# Substitutions in a minibinder against an RNA polymerase sigma factor

The starting design is a 70-residue minibinder that lays two helices across a helical face of an RNA polymerase sigma factor, possibly a single domain of that protein. All structures and binding effects here are computed, not measured.

Target: MEQSSKSVCDQPVFTELFETHAEAVRNLIYYKCGDRDQAEDVMQEAFIKLWDHCKKVLFDKAKGFLCTVANNLFLNQVARKKVRLEYSKIPRSNKNVESPDFVMEEKEFMDKLQRAIGELPDGQREVFLLNRIDKKTYKEIAEMLEISVKAVEKRMHNALKKMRVLIKNI

Starting design: ESLWERLSPEERRELRRRFNAARSAARRIEEEALRAGKSPREAKRIFRELLREALRGMFRGMEEAARRNQ

The binder's first helix sits against target Q11, F14, T15, E19 and W51. Its second runs from target W51 and I48 past F18 to R26 and R36, and an N-terminal loop touches target E19 and E23. Each candidate is built on the incumbent, the best design so far, and compared with it. Substitutions are always in the binder.

## Candidate 1: R60Y

R60, in the second helix, forms a salt bridge with target E40. With R60Y, predicted affinity drops sharply. The candidate has no reliable pose. A bulky aromatic ring may fit poorly beside this acidic patch, so the lost charge need not be the cause.

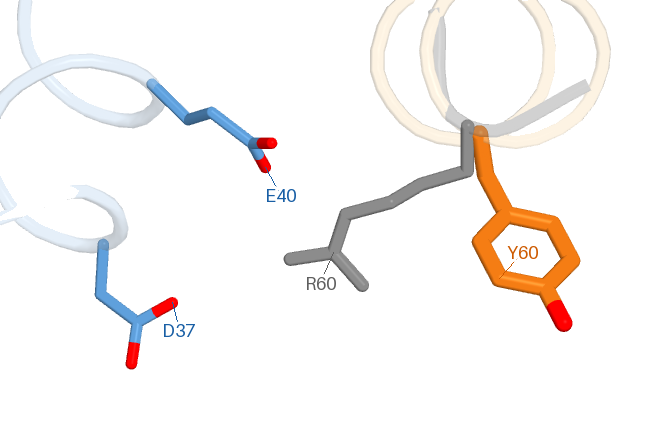
R60Y overlaid on the incumbent's pose, with the old side chain gray, the new one orange, and target D37 and E40 blue. Throughout, dashed lines are the polar contacts of just the one model drawn; the text goes by what most predictions agree on, which may be fewer bonds.

## Candidate 2: R48F, R52M and L55M

Along the second helix, R48 and R52 both lean on target I48 and pair with target D52 and E45, respectively. L55 rests against target F18 and Q44. The predicted interface is much worse than the incumbent's, and its arrangement is uncertain. Removing both salt bridges could be responsible, but the three substitutions cannot be separated.

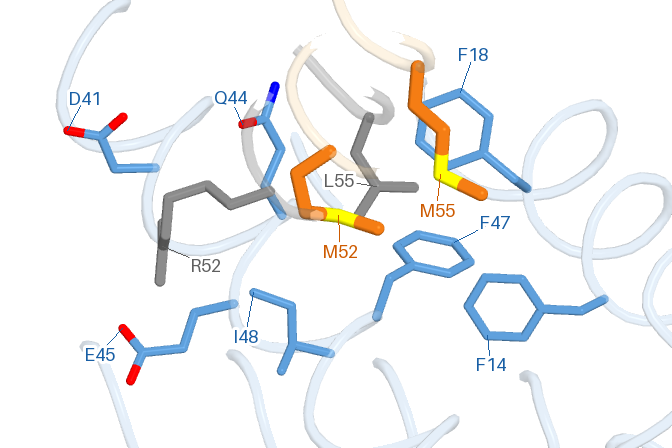
R52M and L55M with target F14, F18, D41, Q44, E45, F47 and I48.

## Candidate 3: R56S

R56, in the second helix, only grazes target D41 and Q44. The sequence containing R56S is modelled to bind far more loosely, without a well-defined placement. Such marginal contacts do not explain so large an effect.

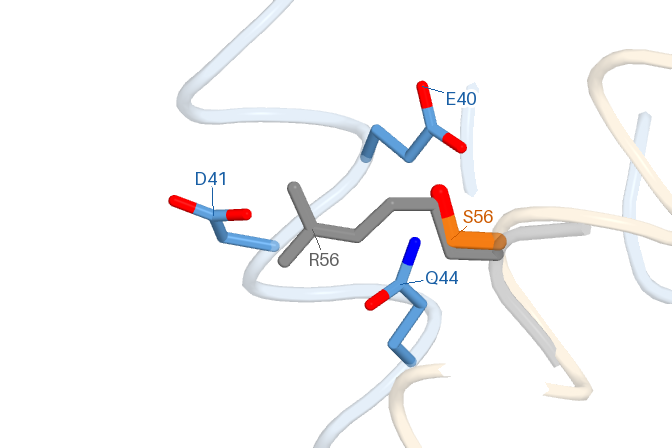
R56S with target E40, D41 and Q44.

## Candidate 4: E63T

E63, late in the second helix, forms salt bridges with target R26 and R36 while lying near the like-charged E40. One would expect the E63T variant to bind much more weakly than the incumbent. No dependable complex emerges, plausibly because short, neutral threonine cannot engage the two arginines.

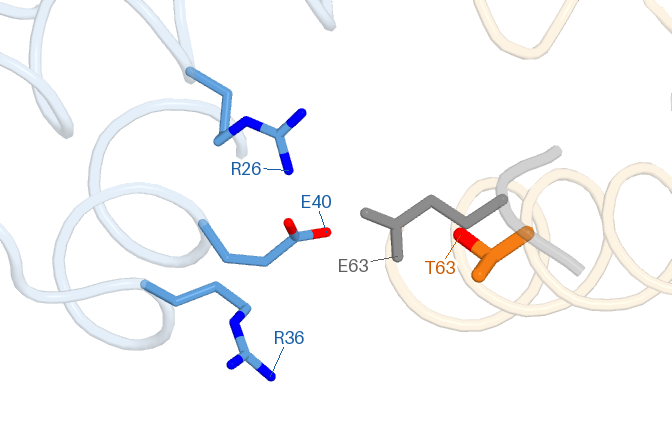
E63T with target R26, R36 and E40.

## Candidate 5: L51Y

L51, in the second helix, nestles against target I48 and W51. It would seem that L51Y leaves predicted affinity far lower. The binder's position becomes uncertain, perhaps because a rigid phenol ring crowds a space suited to leucine.

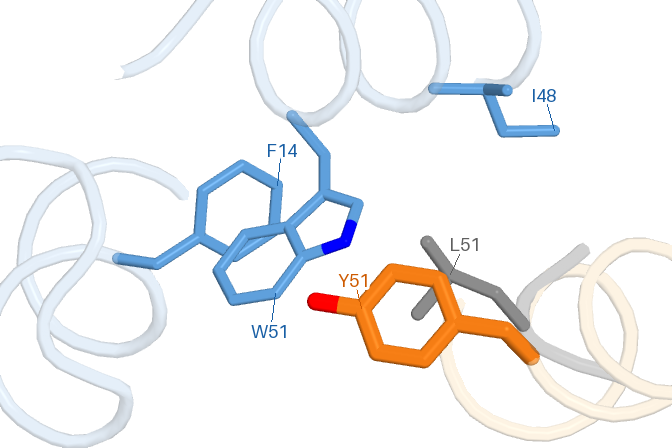
L51Y with target F14, I48 and W51.

## Candidate 6: N20Y

N20, in the first helix, hydrogen-bonds to target Q11 and T15, with a backbone bond and close packing at Q11. With N20Y, affinity is predicted to rise substantially.

Y20 gives up the hydrogen bonds and lies against Q11 and T15. Elsewhere, binder R48 gains packing with target D52, and binder R23 loses it with target F14. A larger side chain may cover this patch better than asparagine does. N20Y is carried forward.

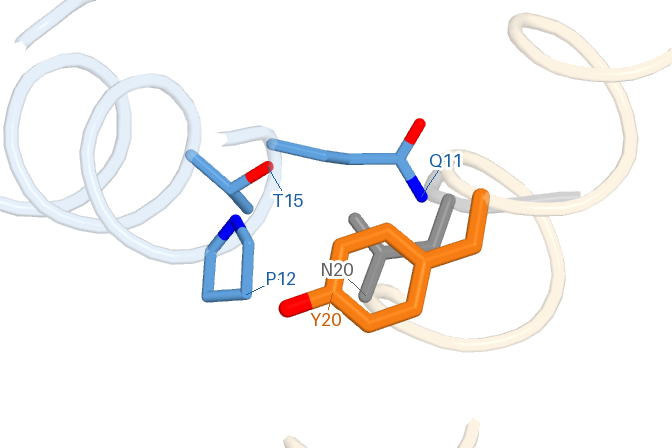
N20Y with target Q11, P12 and T15.

## Candidate 7: R48Y

R48 now lies against target I48 and D52 and keeps its salt bridge to D52. The modelled interface for R48Y falls far short of the incumbent's, with no trustworthy pose. Tyrosine cannot supply the charge that likely makes arginine useful here.

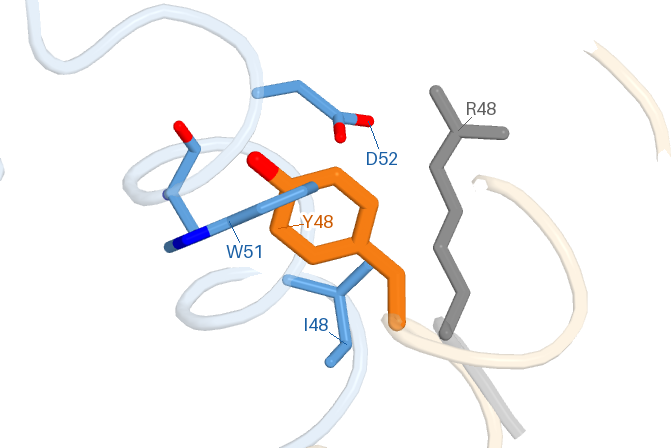
R48Y overlaid on the incumbent's pose, with target I48, W51 and D52.

## Candidate 8: M58R

M58, in the second helix, touches target F18 and E19. The sequence containing M58R is predicted to bind far more loosely and finds no settled position. The nearby glutamate should welcome a positive charge, so the difficulty may be fitting arginine's broad guanidinium group beside F18.

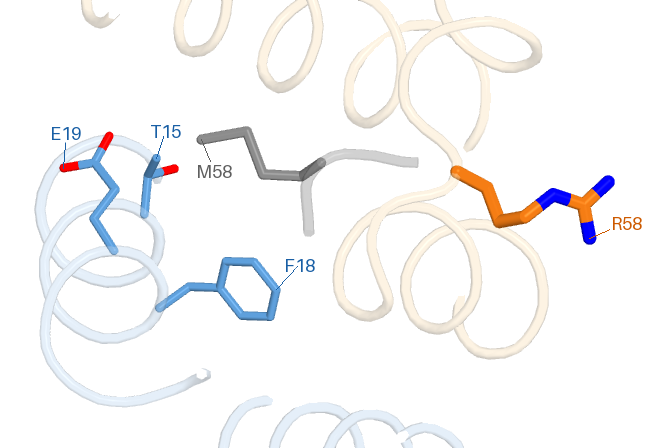
M58R overlaid on the incumbent's pose, with target T15, F18 and E19.

## Candidate 9: R48N

This substitution puts a small amide in place of the arginine that contacts target I48 and pairs with D52. One would expect the R48N variant to bind much more weakly.

N48 still touches I48 but loses D52, which pairs with binder K44 instead. Binder L55 also loses contact with target I48. The replacement salt bridge apparently does not compensate. Together with the aromatic variants, this suggests that position 48 needs both length and positive charge.

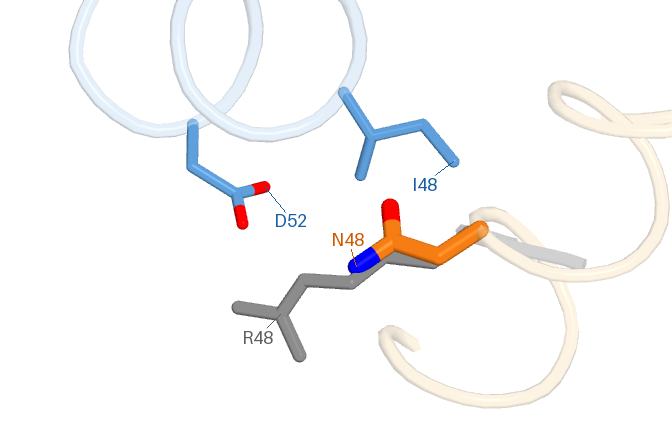
R48N with target I48 and D52.

## Candidate 10: R16M

R16, in the first helix, lies along target E19 and forms a salt bridge with it. R16M appears to leave computed affinity far lower, and the pose is unresolved. Methionine keeps much of the length, which points to the missing charge as the likely cause.

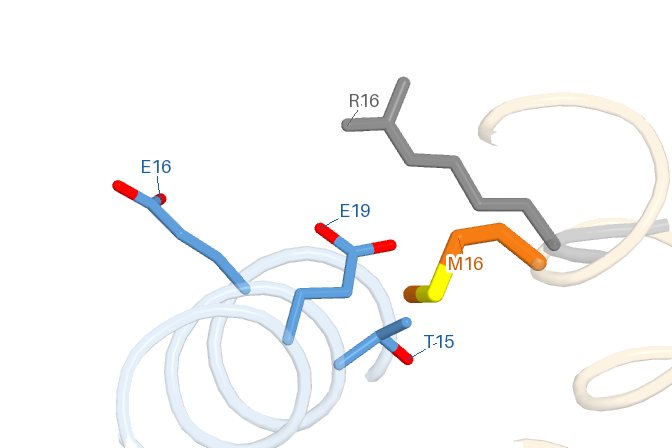
R16M overlaid on the incumbent's pose, with target T15, E16 and E19.

## Candidate 11: R23I

In the incumbent, R23 of the first helix packs only against target Q11. With R23I, affinity is predicted to increase.

I23 touches both Q11 and target W51. Binder Y20 gains a backbone hydrogen bond to Q11 and contact with target P12, while binder R27 settles against W51. Packing is lost between binder R48 and target D52, and between binder M58 and target E19. A compact hydrophobic side chain probably suits the tryptophan's surroundings better than an unpaired charge. R23I joins N20Y in the incumbent.

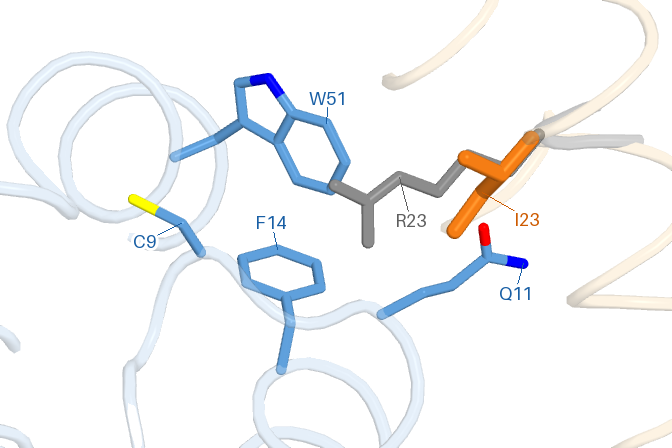
R23I with target C9, Q11, F14 and W51.

## Candidate 12: F47V

The binder's F47, in the second helix, rests on target W51. The predicted interface for F47V is worse than the incumbent's.

V47 hardly reaches W51, and binder L55 loses target F14. Binder S24 and R27 gain hydrogen bonds to target Q11 and the backbone of target C9, respectively, but these seem not to make up for the lost aromatic packing.

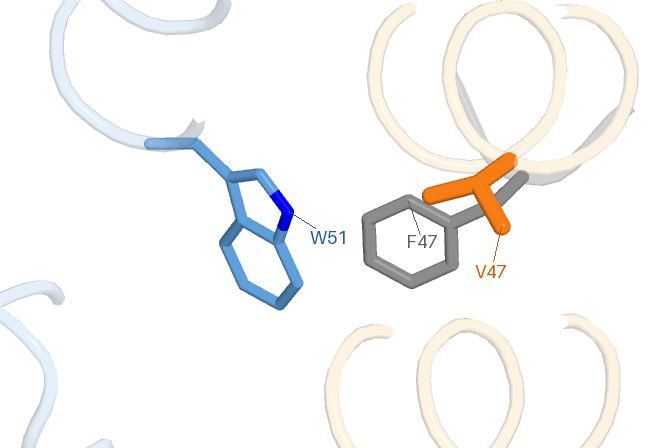
F47V with target W51.

## Candidate 13: Y20Q, M58K and R60S

Y20 covers target Q11, P12 and T15 and has a backbone hydrogen bond to Q11. M58 touches target F18, and R60 pairs with target E40. The sequence containing all three substitutions is predicted to bind more tightly.

Q20 retains the backbone bond and the T15 contact. K58 lies against F18 and target E19, forming a salt bridge with the latter. S60 makes no lasting contact, and binder S24 gains a hydrogen bond to Q11.

Lysine's slender chain may fit where arginine does not, though no single substitution can take the credit. The E40 salt bridge is evidently dispensable in this combination, which fits bulk being the trouble with R60Y. All three substitutions are carried forward.

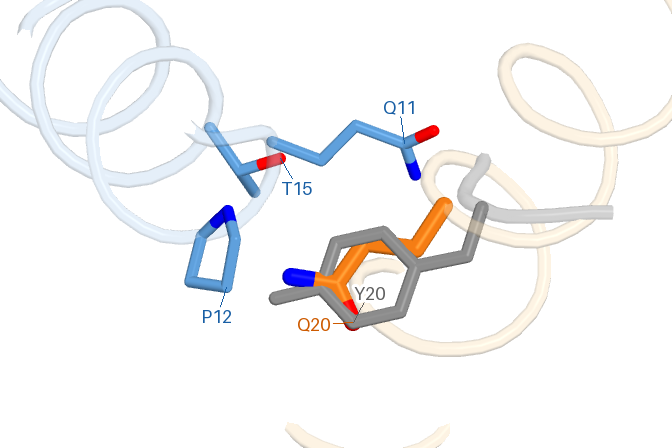
Y20Q with target Q11, P12 and T15.

## Candidate 14: L3Q

L3, in the N-terminal loop, packs against target E23 and makes a backbone hydrogen bond with it. One would expect the L3Q variant to bind far more weakly. No convincing pose appears. Glutamine could still make a backbone bond, so leucine's nonpolar packing is probably what matters.

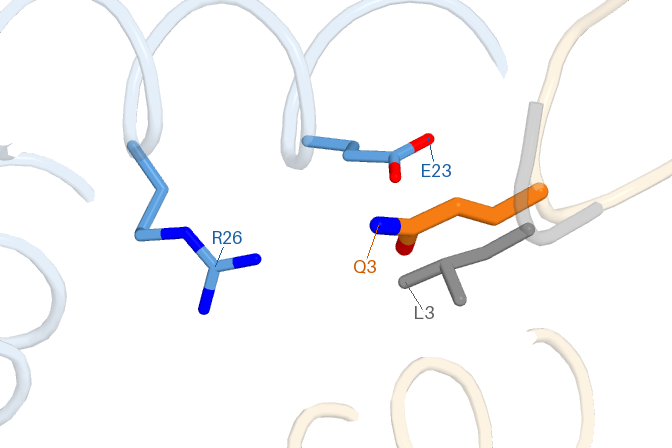
L3Q overlaid on the incumbent's pose, with target E23 and R26.

## Candidate 15: L55K

L55 now sits among target F14, F18, Q44 and F47. It would seem that L55K leaves predicted affinity far lower, with the binder's placement in doubt. Burying a charge among three phenylalanines is likely to be costly.

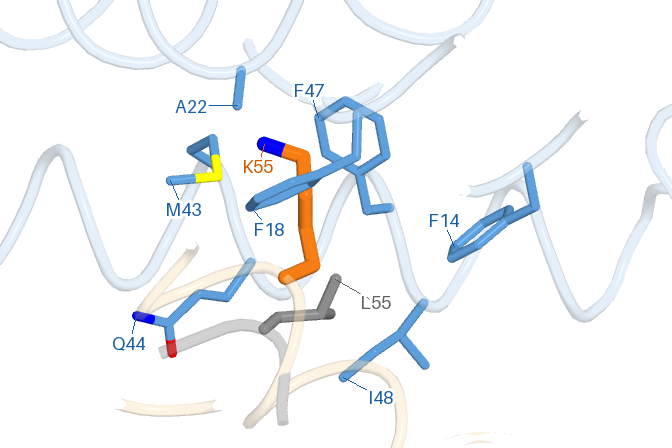
L55K overlaid on the incumbent's pose, with target F14, F18, A22, M43, Q44, F47 and I48.

## Candidate 16: E63D

E63 still bridges target R26 and R36, close to target E40. With E63D, predicted affinity falls steeply, and no reliable complex forms. Aspartate keeps the charge but is one methylene shorter. Taken with E63T, this suggests that charge alone is not enough and reach matters too.

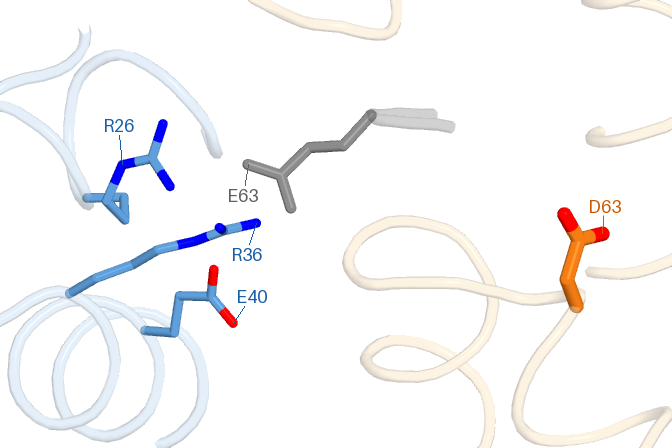
E63D overlaid on the incumbent's pose, with target R26, R36 and E40.

## The final design

Candidate 13 is the best overall, differing from the start by N20Q, R23I, M58K and R60S. It has a confidently modelled interface and is predicted to bind far better than the starting design.

Final sequence: ESLWERLSPEERRELRRRFQAAISAARRIEEEALRAGKSPREAKRIFRELLREALRGKFSGMEEAARRNQ

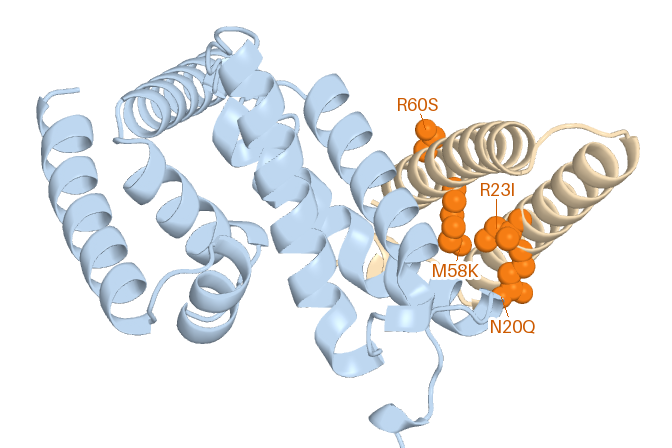
The final complex, with the target pale blue, the binder pale orange, and side chains that differ from the start as orange spheres.

## What this target wants

The predictions favor a hydrophobic center over target F14, F18, I48 and W51, supplied by the binder's I23, aromatic F47, and leucines 51 and 55. Binder F19 and F59 also pack extensively against the target, though neither is varied here. In the loop, leucine is preferred to glutamine at binder position 3, against target E23.

Around that center, they favor long, complementary charges: binder R16 for target E19, R48 for D52, and E63 for R26 and R36. Binder K58 also pairs with E19, though its benefit is seen only in combination. Binder position 20 accepts tyrosine or, in that same combination, glutamine, both longer than the original asparagine. Position 60 can do without its salt bridge in the final design, while R56 is worth keeping for reasons its contacts do not reveal.

The predictions argue against tyrosine at binder positions 48, 51 and 60, arginine at 58, a buried charge at 55, a small side chain at 47, and shortening or neutralizing the charged residues at 16, 48 and 63.